Student: What surface does this minibinder cover on its target, a SnoaL-like protein from Streptomyces? Here are the sequences.

Target: MVAKFVRAWESADLDALVALLPDDVFMSMPPTPFEYQGRDVVARCCAGIFRADRRFDLIPTRANGQPAFGAYLHSPNGISLGTGRYVLTLTGDRICAMQC

Starting binder: SNLIELDYASLGEKGKEISQTFIVNEEHVDDFIDEYFDMQVDMVEEAYEDNPKLVKKLKKTIKKEFKEYEKQLKKQVKELNN

Co-folded model of the target and the binder:
């Protein structure tokens, strides 16, 4: 399931991402205080993240037993921009929370 | 390229602390902030496309939060160079 998430995120495959989300998923993305709640809202947030042909590499990292990744954005100048650490909360084979 | 860790913490909408450690190229902090801002704008535009008044309100919040965010990140970068 984690491998499915990484493949979906790196390929910006929204259908594959949505297949991993329960109805009550939520996402947060500091520095803004917004909490995005629900599968439809979170899926649309991801569509926004992948606007402008944005593509990421996810590099595994440590987060106290939770799946976690450094997220590195490909910039138009060919430079990789570290955009933060994603931490996933899992329930079974689904992702119930994404802290991006 | 030099990667540095920059910390940020704020209160979420429900009053809980939301924190993140950003791993950025020191020499590309301005590019990161610009791209990250655009990404957050794109997120609210997609999430609430049927409610343009809400989108406009949320964009004002993003702009406000990113002014403080930019200050904090640049202060940390400056302190690391000392």
């Amino acid at each position: 399931m984690v491998a499915k998430f990484v493949r979906a995120w790196e390929s910006a495959d929204l259908d594959a991402l949505v297949a991993l989300l329960p109805d009550d998923v939520f996402m947060s993305m500091p520095p803004t205080p917004f909490e995005y709640q629900g599968r439809d809202v979170v899926a649309r947030c991801c569509a926004g993240i992948f606007r402008a042909d944005r593509r990421f590499d996810l590099i595994p990292t440590r987060a106290n037993g939770q799946p976690a990744f450094g997220a590195y954005l490909h910039s138009p100048n060919g430079i990789s921009l570290g955009t933060g650490r994603y931490v996933l909360t899992l329930t079974g084979d689904r992702i119930c929370a994404m802290q991006c | 390229s030099n990667l540095i860790e920059l910390d940020y913490a704020s209160l979420g909408e429900k009053g809980k602390e939301i924190s993140q450690t950003f791993i950025v190229n020191e020499e590309h902090v301005d590019d990161f902030i610009d791209e990250y801002f655009d990404m957050q704008v794109d997120m609210v535009e997609e999430a609430y496309e049927d409610n343009p008044k809400l989108v406009k309100k949320l964009k004002k919040t993003i702009k406000k939060e990113f002014k403080e965010y930019e200050k904090q990140l640049k202060k940390q970068v400056k302190e690391l160079n000392n």

Tutor: It covers the target's proline-rich loop from M29 to Y36, a helical patch beside R44, R51 and R54, and a strand around G82. The structures are computed, and each mutation's effect is inferred from a model's rating of the interface, not measured. Mutated residues are the binder's, and the partners they touch are the target's.

Student: The first step is M43A/E46F. M43 touches target M29, Y36, C45 and I49, while E46 forms a salt bridge with R51. What happens?

Tutor: The pair is predicted to be harmless, but only improvements carry forward. A43 reaches just C45, and F46 lies against A47, G48 and R51, perhaps offsetting the losses.

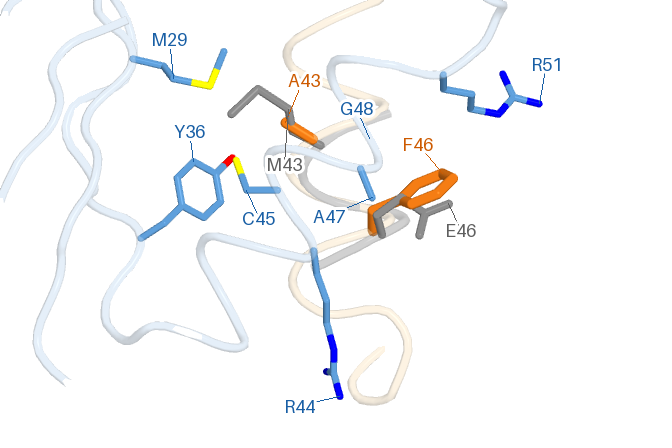
M43A/E46F near target M29, C45 and R51, with old side chains gray, new ones orange and target residues blue. Only one of the repeated predictions is pictured each time, with dashes for its possible hydrogen bonds; the text counts only contacts that most of the models share.

Student: What about Y69F, where the tyrosine rests on P31?

Tutor: Predicted affinity increases, making this the best design so far. F69 still touches P31, and a ring without the hydroxyl may better suit that nonpolar proline.

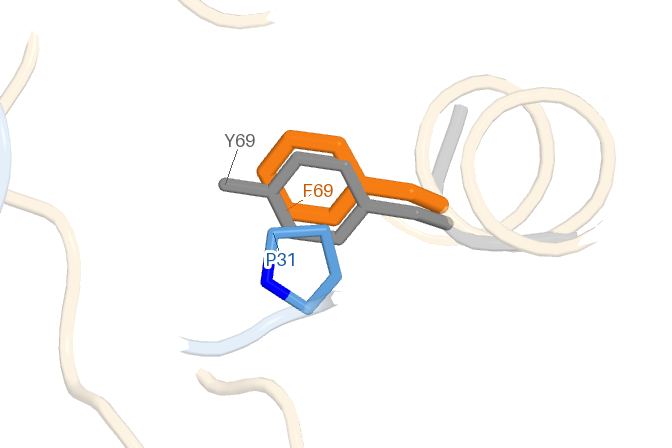
Y69F beside target P31.

Student: With F69 in place, M43F/E46N revisits the methionine near C45 and the glutamate paired with R51. How does it fare?

Tutor: It is predicted to be harmful. F43 adds a contact with M27, while N46 loses R51. Crowding at 43 could be responsible, since losing the salt bridge is tolerated in the first step.

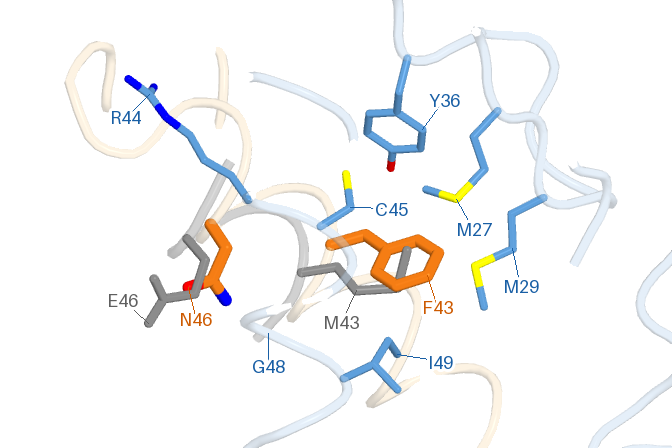
M43F/E46N among target M27, M29, R44 and C45.

Student: Next is I23L/E45N. I23 touches Y72, and E45 also pairs with R51.

Tutor: Predicted affinity holds about steady. L23 loses Y72 but keeps its backbone hydrogen bond to G82, and N45 has no stable partner. Neither original side chain seems essential.

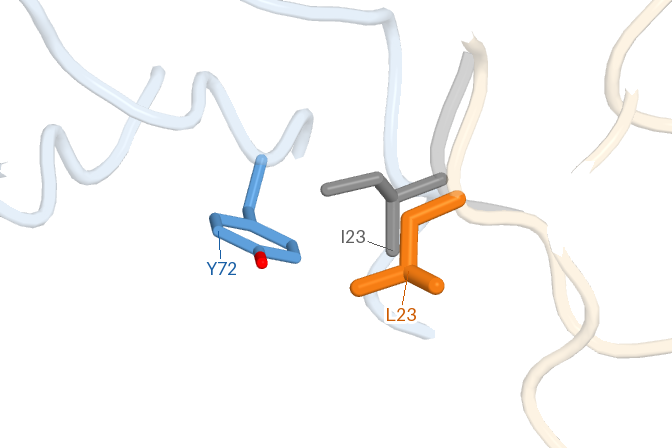
I23L beside target Y72.

Student: T21 only grazes G84 and R85. What does T21Y do?

Tutor: It is predicted to be harmless. Y21 merely brushes G84, so the larger ring apparently finds little to grip.

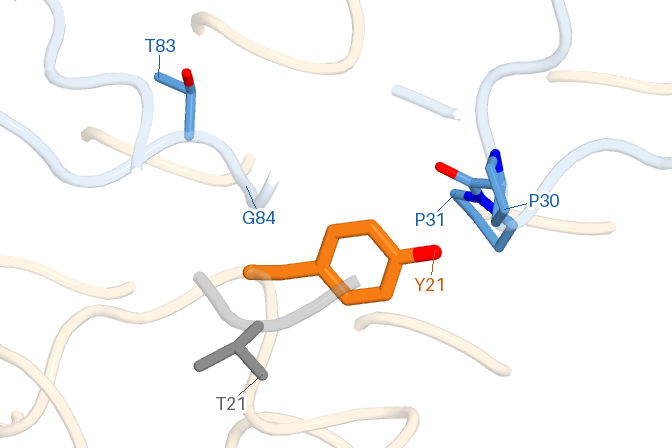
T21Y near target P30, P31, T83 and G84, with the old binder laid onto the new pose.

Student: And F32N/M43W? F32 lies on G82 and T83, and M43 sits among M29, C45 and I49.

Tutor: Predicted affinity decreases. N32 hydrogen-bonds to the G82 backbone, while W43 gains G48 but loses target Y36 and C45. Lost aromatic packing at 32, excess bulk at 43, or both could explain it.

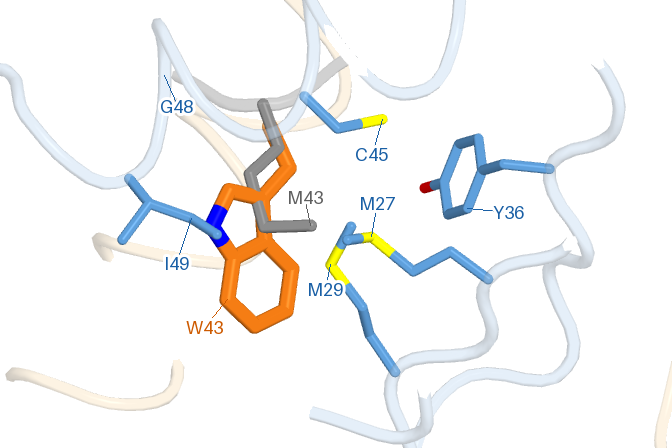
M43W among target M29, Y36, C45 and I49.

Student: I62 leans on T32 and F34. Does I62F matter?

Tutor: Predicted affinity hardly moves. F62 has the same partners, suggesting room for either hydrophobic shape.

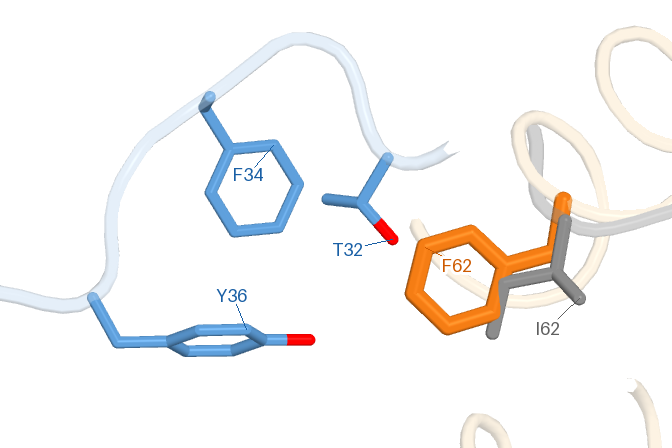
I62F near target T32, F34 and Y36.

Student: What of Q20D? Q20 touches P30, G84 and R85, and hydrogen-bonds to the backbones of R85 and C100.

Tutor: This mutation is predicted to be harmless. D20 retains P30 and the bond to R85, which may be enough.

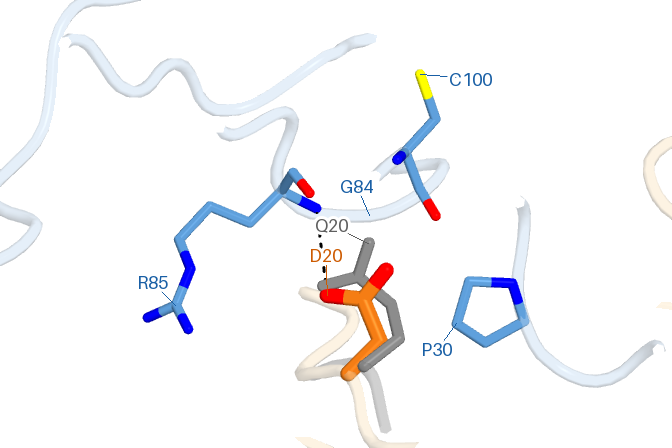
Q20D near target P30, G84, R85 and C100.

Student: E13M/Q20R changes that glutamine again, along with E13, which contacts P33, F34 and E35.

Tutor: There is little change in predicted affinity. M13 lets go of the loop, while R20 keeps both hydrogen bonds and touches P30, Q99 and C100. Either E13 contributes little or R20 compensates.

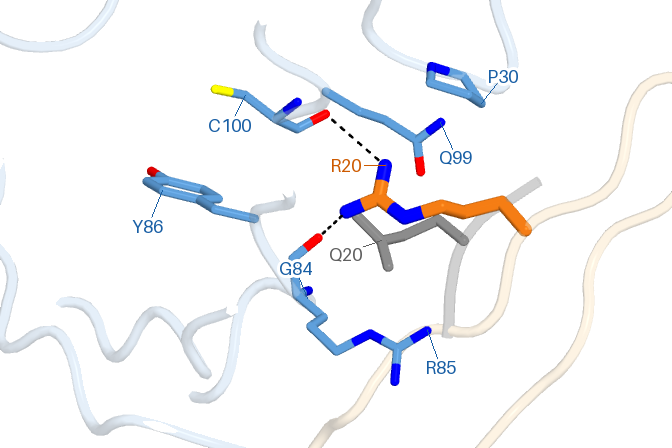
Q20R near target P30, R85, Q99 and C100.

Student: How about T61L/F66V? T61 meets P33 and F34, and F66 meets P31.

Tutor: Together they are predicted to be harmless. L61 keeps both partners, while V66 scarcely reaches P31. Binder F69 and its neighbours may cover that proline adequately.

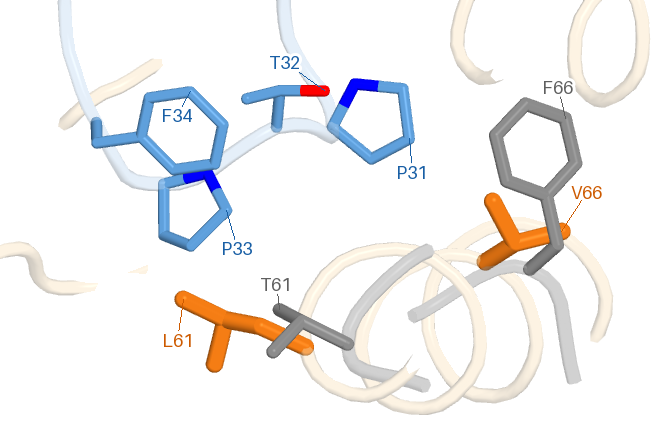
T61L/F66V along target P31, T32, P33 and F34.

Student: In D42L/A47W, the aspartate pairs with R51 and R54, and the alanine skims V41, R44 and C45. What follows?

Tutor: This step is predicted to be harmful. W47 contacts target F34, Y36, V41 and C45, but L42 forfeits both salt bridges. The lost charge may outweigh the added packing, or the tryptophan may fit poorly.

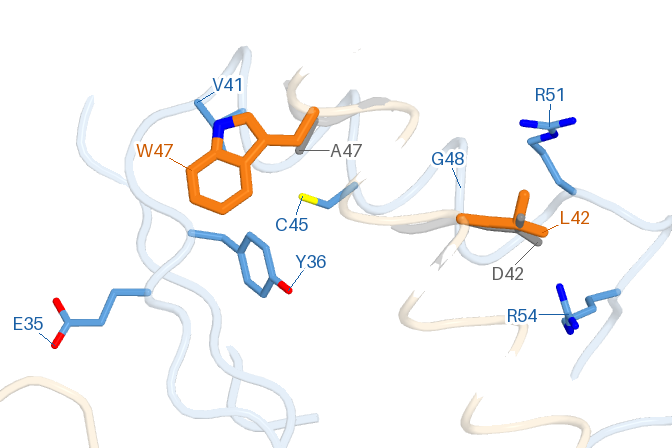
D42L/A47W near target Y36, V41, R51 and R54.

Student: And K14E/F66D? K14 brushes E35, and F66 sits against P31.

Tutor: Predicted affinity stays about level. Neither new residue holds a steady contact, again suggesting that the ring at 66 is dispensable.

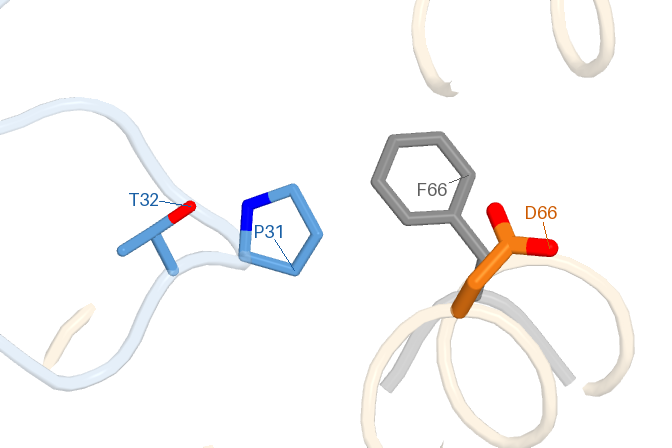
F66D near target P31 and T32.

Student: H28K/M43V replaces a histidine touching I79 and the methionine beside C45. What is the result?

Tutor: It is predicted to be helpful, and both mutations join Y69F in the best design so far. K28 touches L81, while V43 keeps all the methionine's partners and adds G48. Compact, branched valine plausibly fits this hydrophobic patch better, though its effect cannot be separated from that of K28.

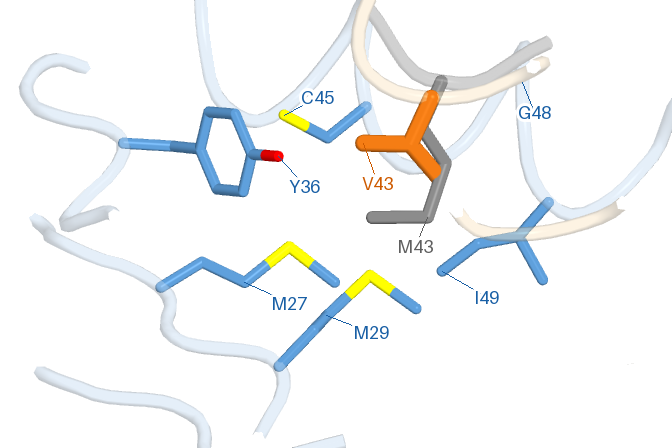
M43V among target M29, Y36, C45, G48 and I49.

Student: On that background comes Q20N/Q40H. Q20 now contacts P30, R85 and Q99, and Q40 hydrogen-bonds to T32 and the M29 backbone.

Tutor: Predicted affinity is essentially unchanged. N20 keeps its bond to R85, and H40 bonds to the backbones of M29 and P30, so both probably fill similar polar roles.

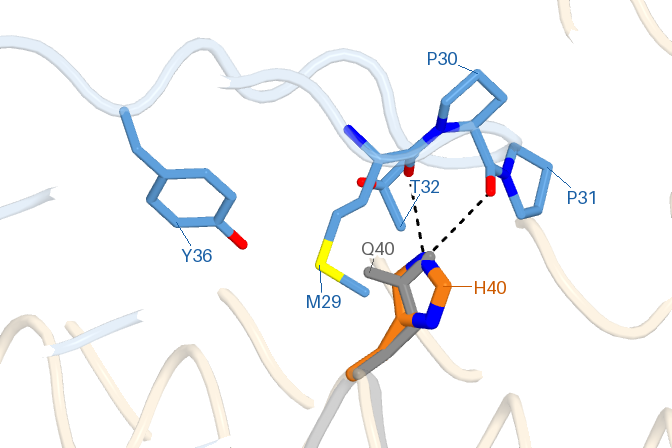
Q40H beside target M29, P30 and T32.

Student: What about F22L/D42A? F22 lies over G84, and D42 pairs with R51 and R54.

Tutor: Here predicted affinity decreases. L22 hardly reaches G84, and A42 loses both salt bridges, despite a backbone hydrogen bond to R51. This again hints that the charge at 42 matters, although neither step isolates it.

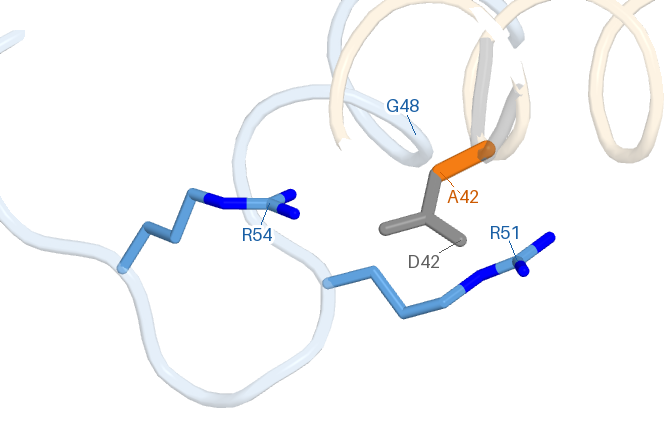
D42A near target G48, R51 and R54.

Student: And N25P/E35Q? N25 hydrogen-bonds to the G82 backbone, while binder E35 pairs with R54 and touches L73 and L81.

Tutor: The combination is predicted to be helpful and is kept. P25 rests on I79, while Q35 loses the salt bridge and only skims L73 and L81. Proline might stiffen the binder's strand, but the contacts don't clearly explain the gain.

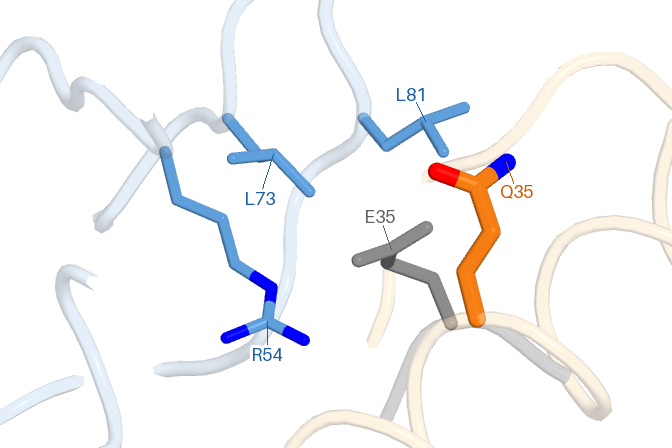
E35Q near target R54, L73 and L81.

Student: Which design is best overall?

Tutor: The one carrying N25P/H28K/E35Q/M43V/Y69F. Its predicted affinity is far above that of the start, and its interface is modelled with confidence.

Final binder: SNLIELDYASLGEKGKEISQTFIVPEEKVDDFIDQYFDMQVDVVEEAYEDNPKLVKKLKKTIKKEFKEFEKQLKKQVKELNN

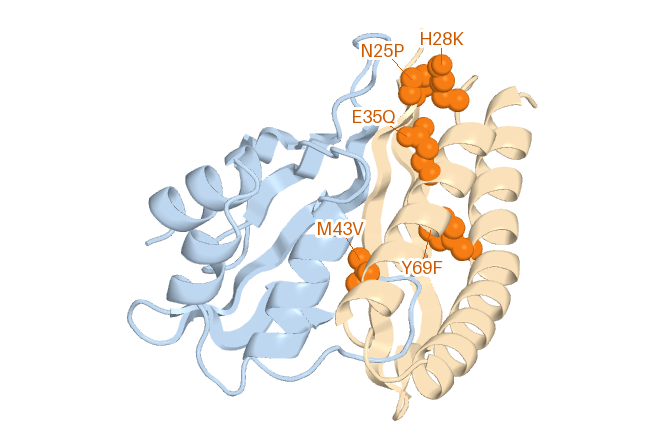
The final complex, with the target pale blue, the binder pale orange and side chains that differ from the start as orange spheres.

Student: So what does this target want from a binder?

Tutor: The predictions favor a helix with a hydrophobic face, here binder M39, V43 and V44, against target M29, F34, Y36, C45 and I49. Beside it, they favor an acid at binder 42 to meet R51 and R54. Around target P31 they favor nonpolar cover, with phenylalanine over tyrosine at 69 the only gain traced to a single mutation. Hydrogen bonds complete the modelled interface, from binder I23's backbone to G82, and from polar side chains at 20 and 40 to the target's backbone.

Binder positions 20, 21, 61, 62 and 66 appear tolerant, and not every salt bridge is needed. The predictions argue against large aromatics at 43 and against removing the charge at 42, and more tentatively against losing the rings at 22 and 32 or placing tryptophan at 47. All of those cautions rest on paired mutations.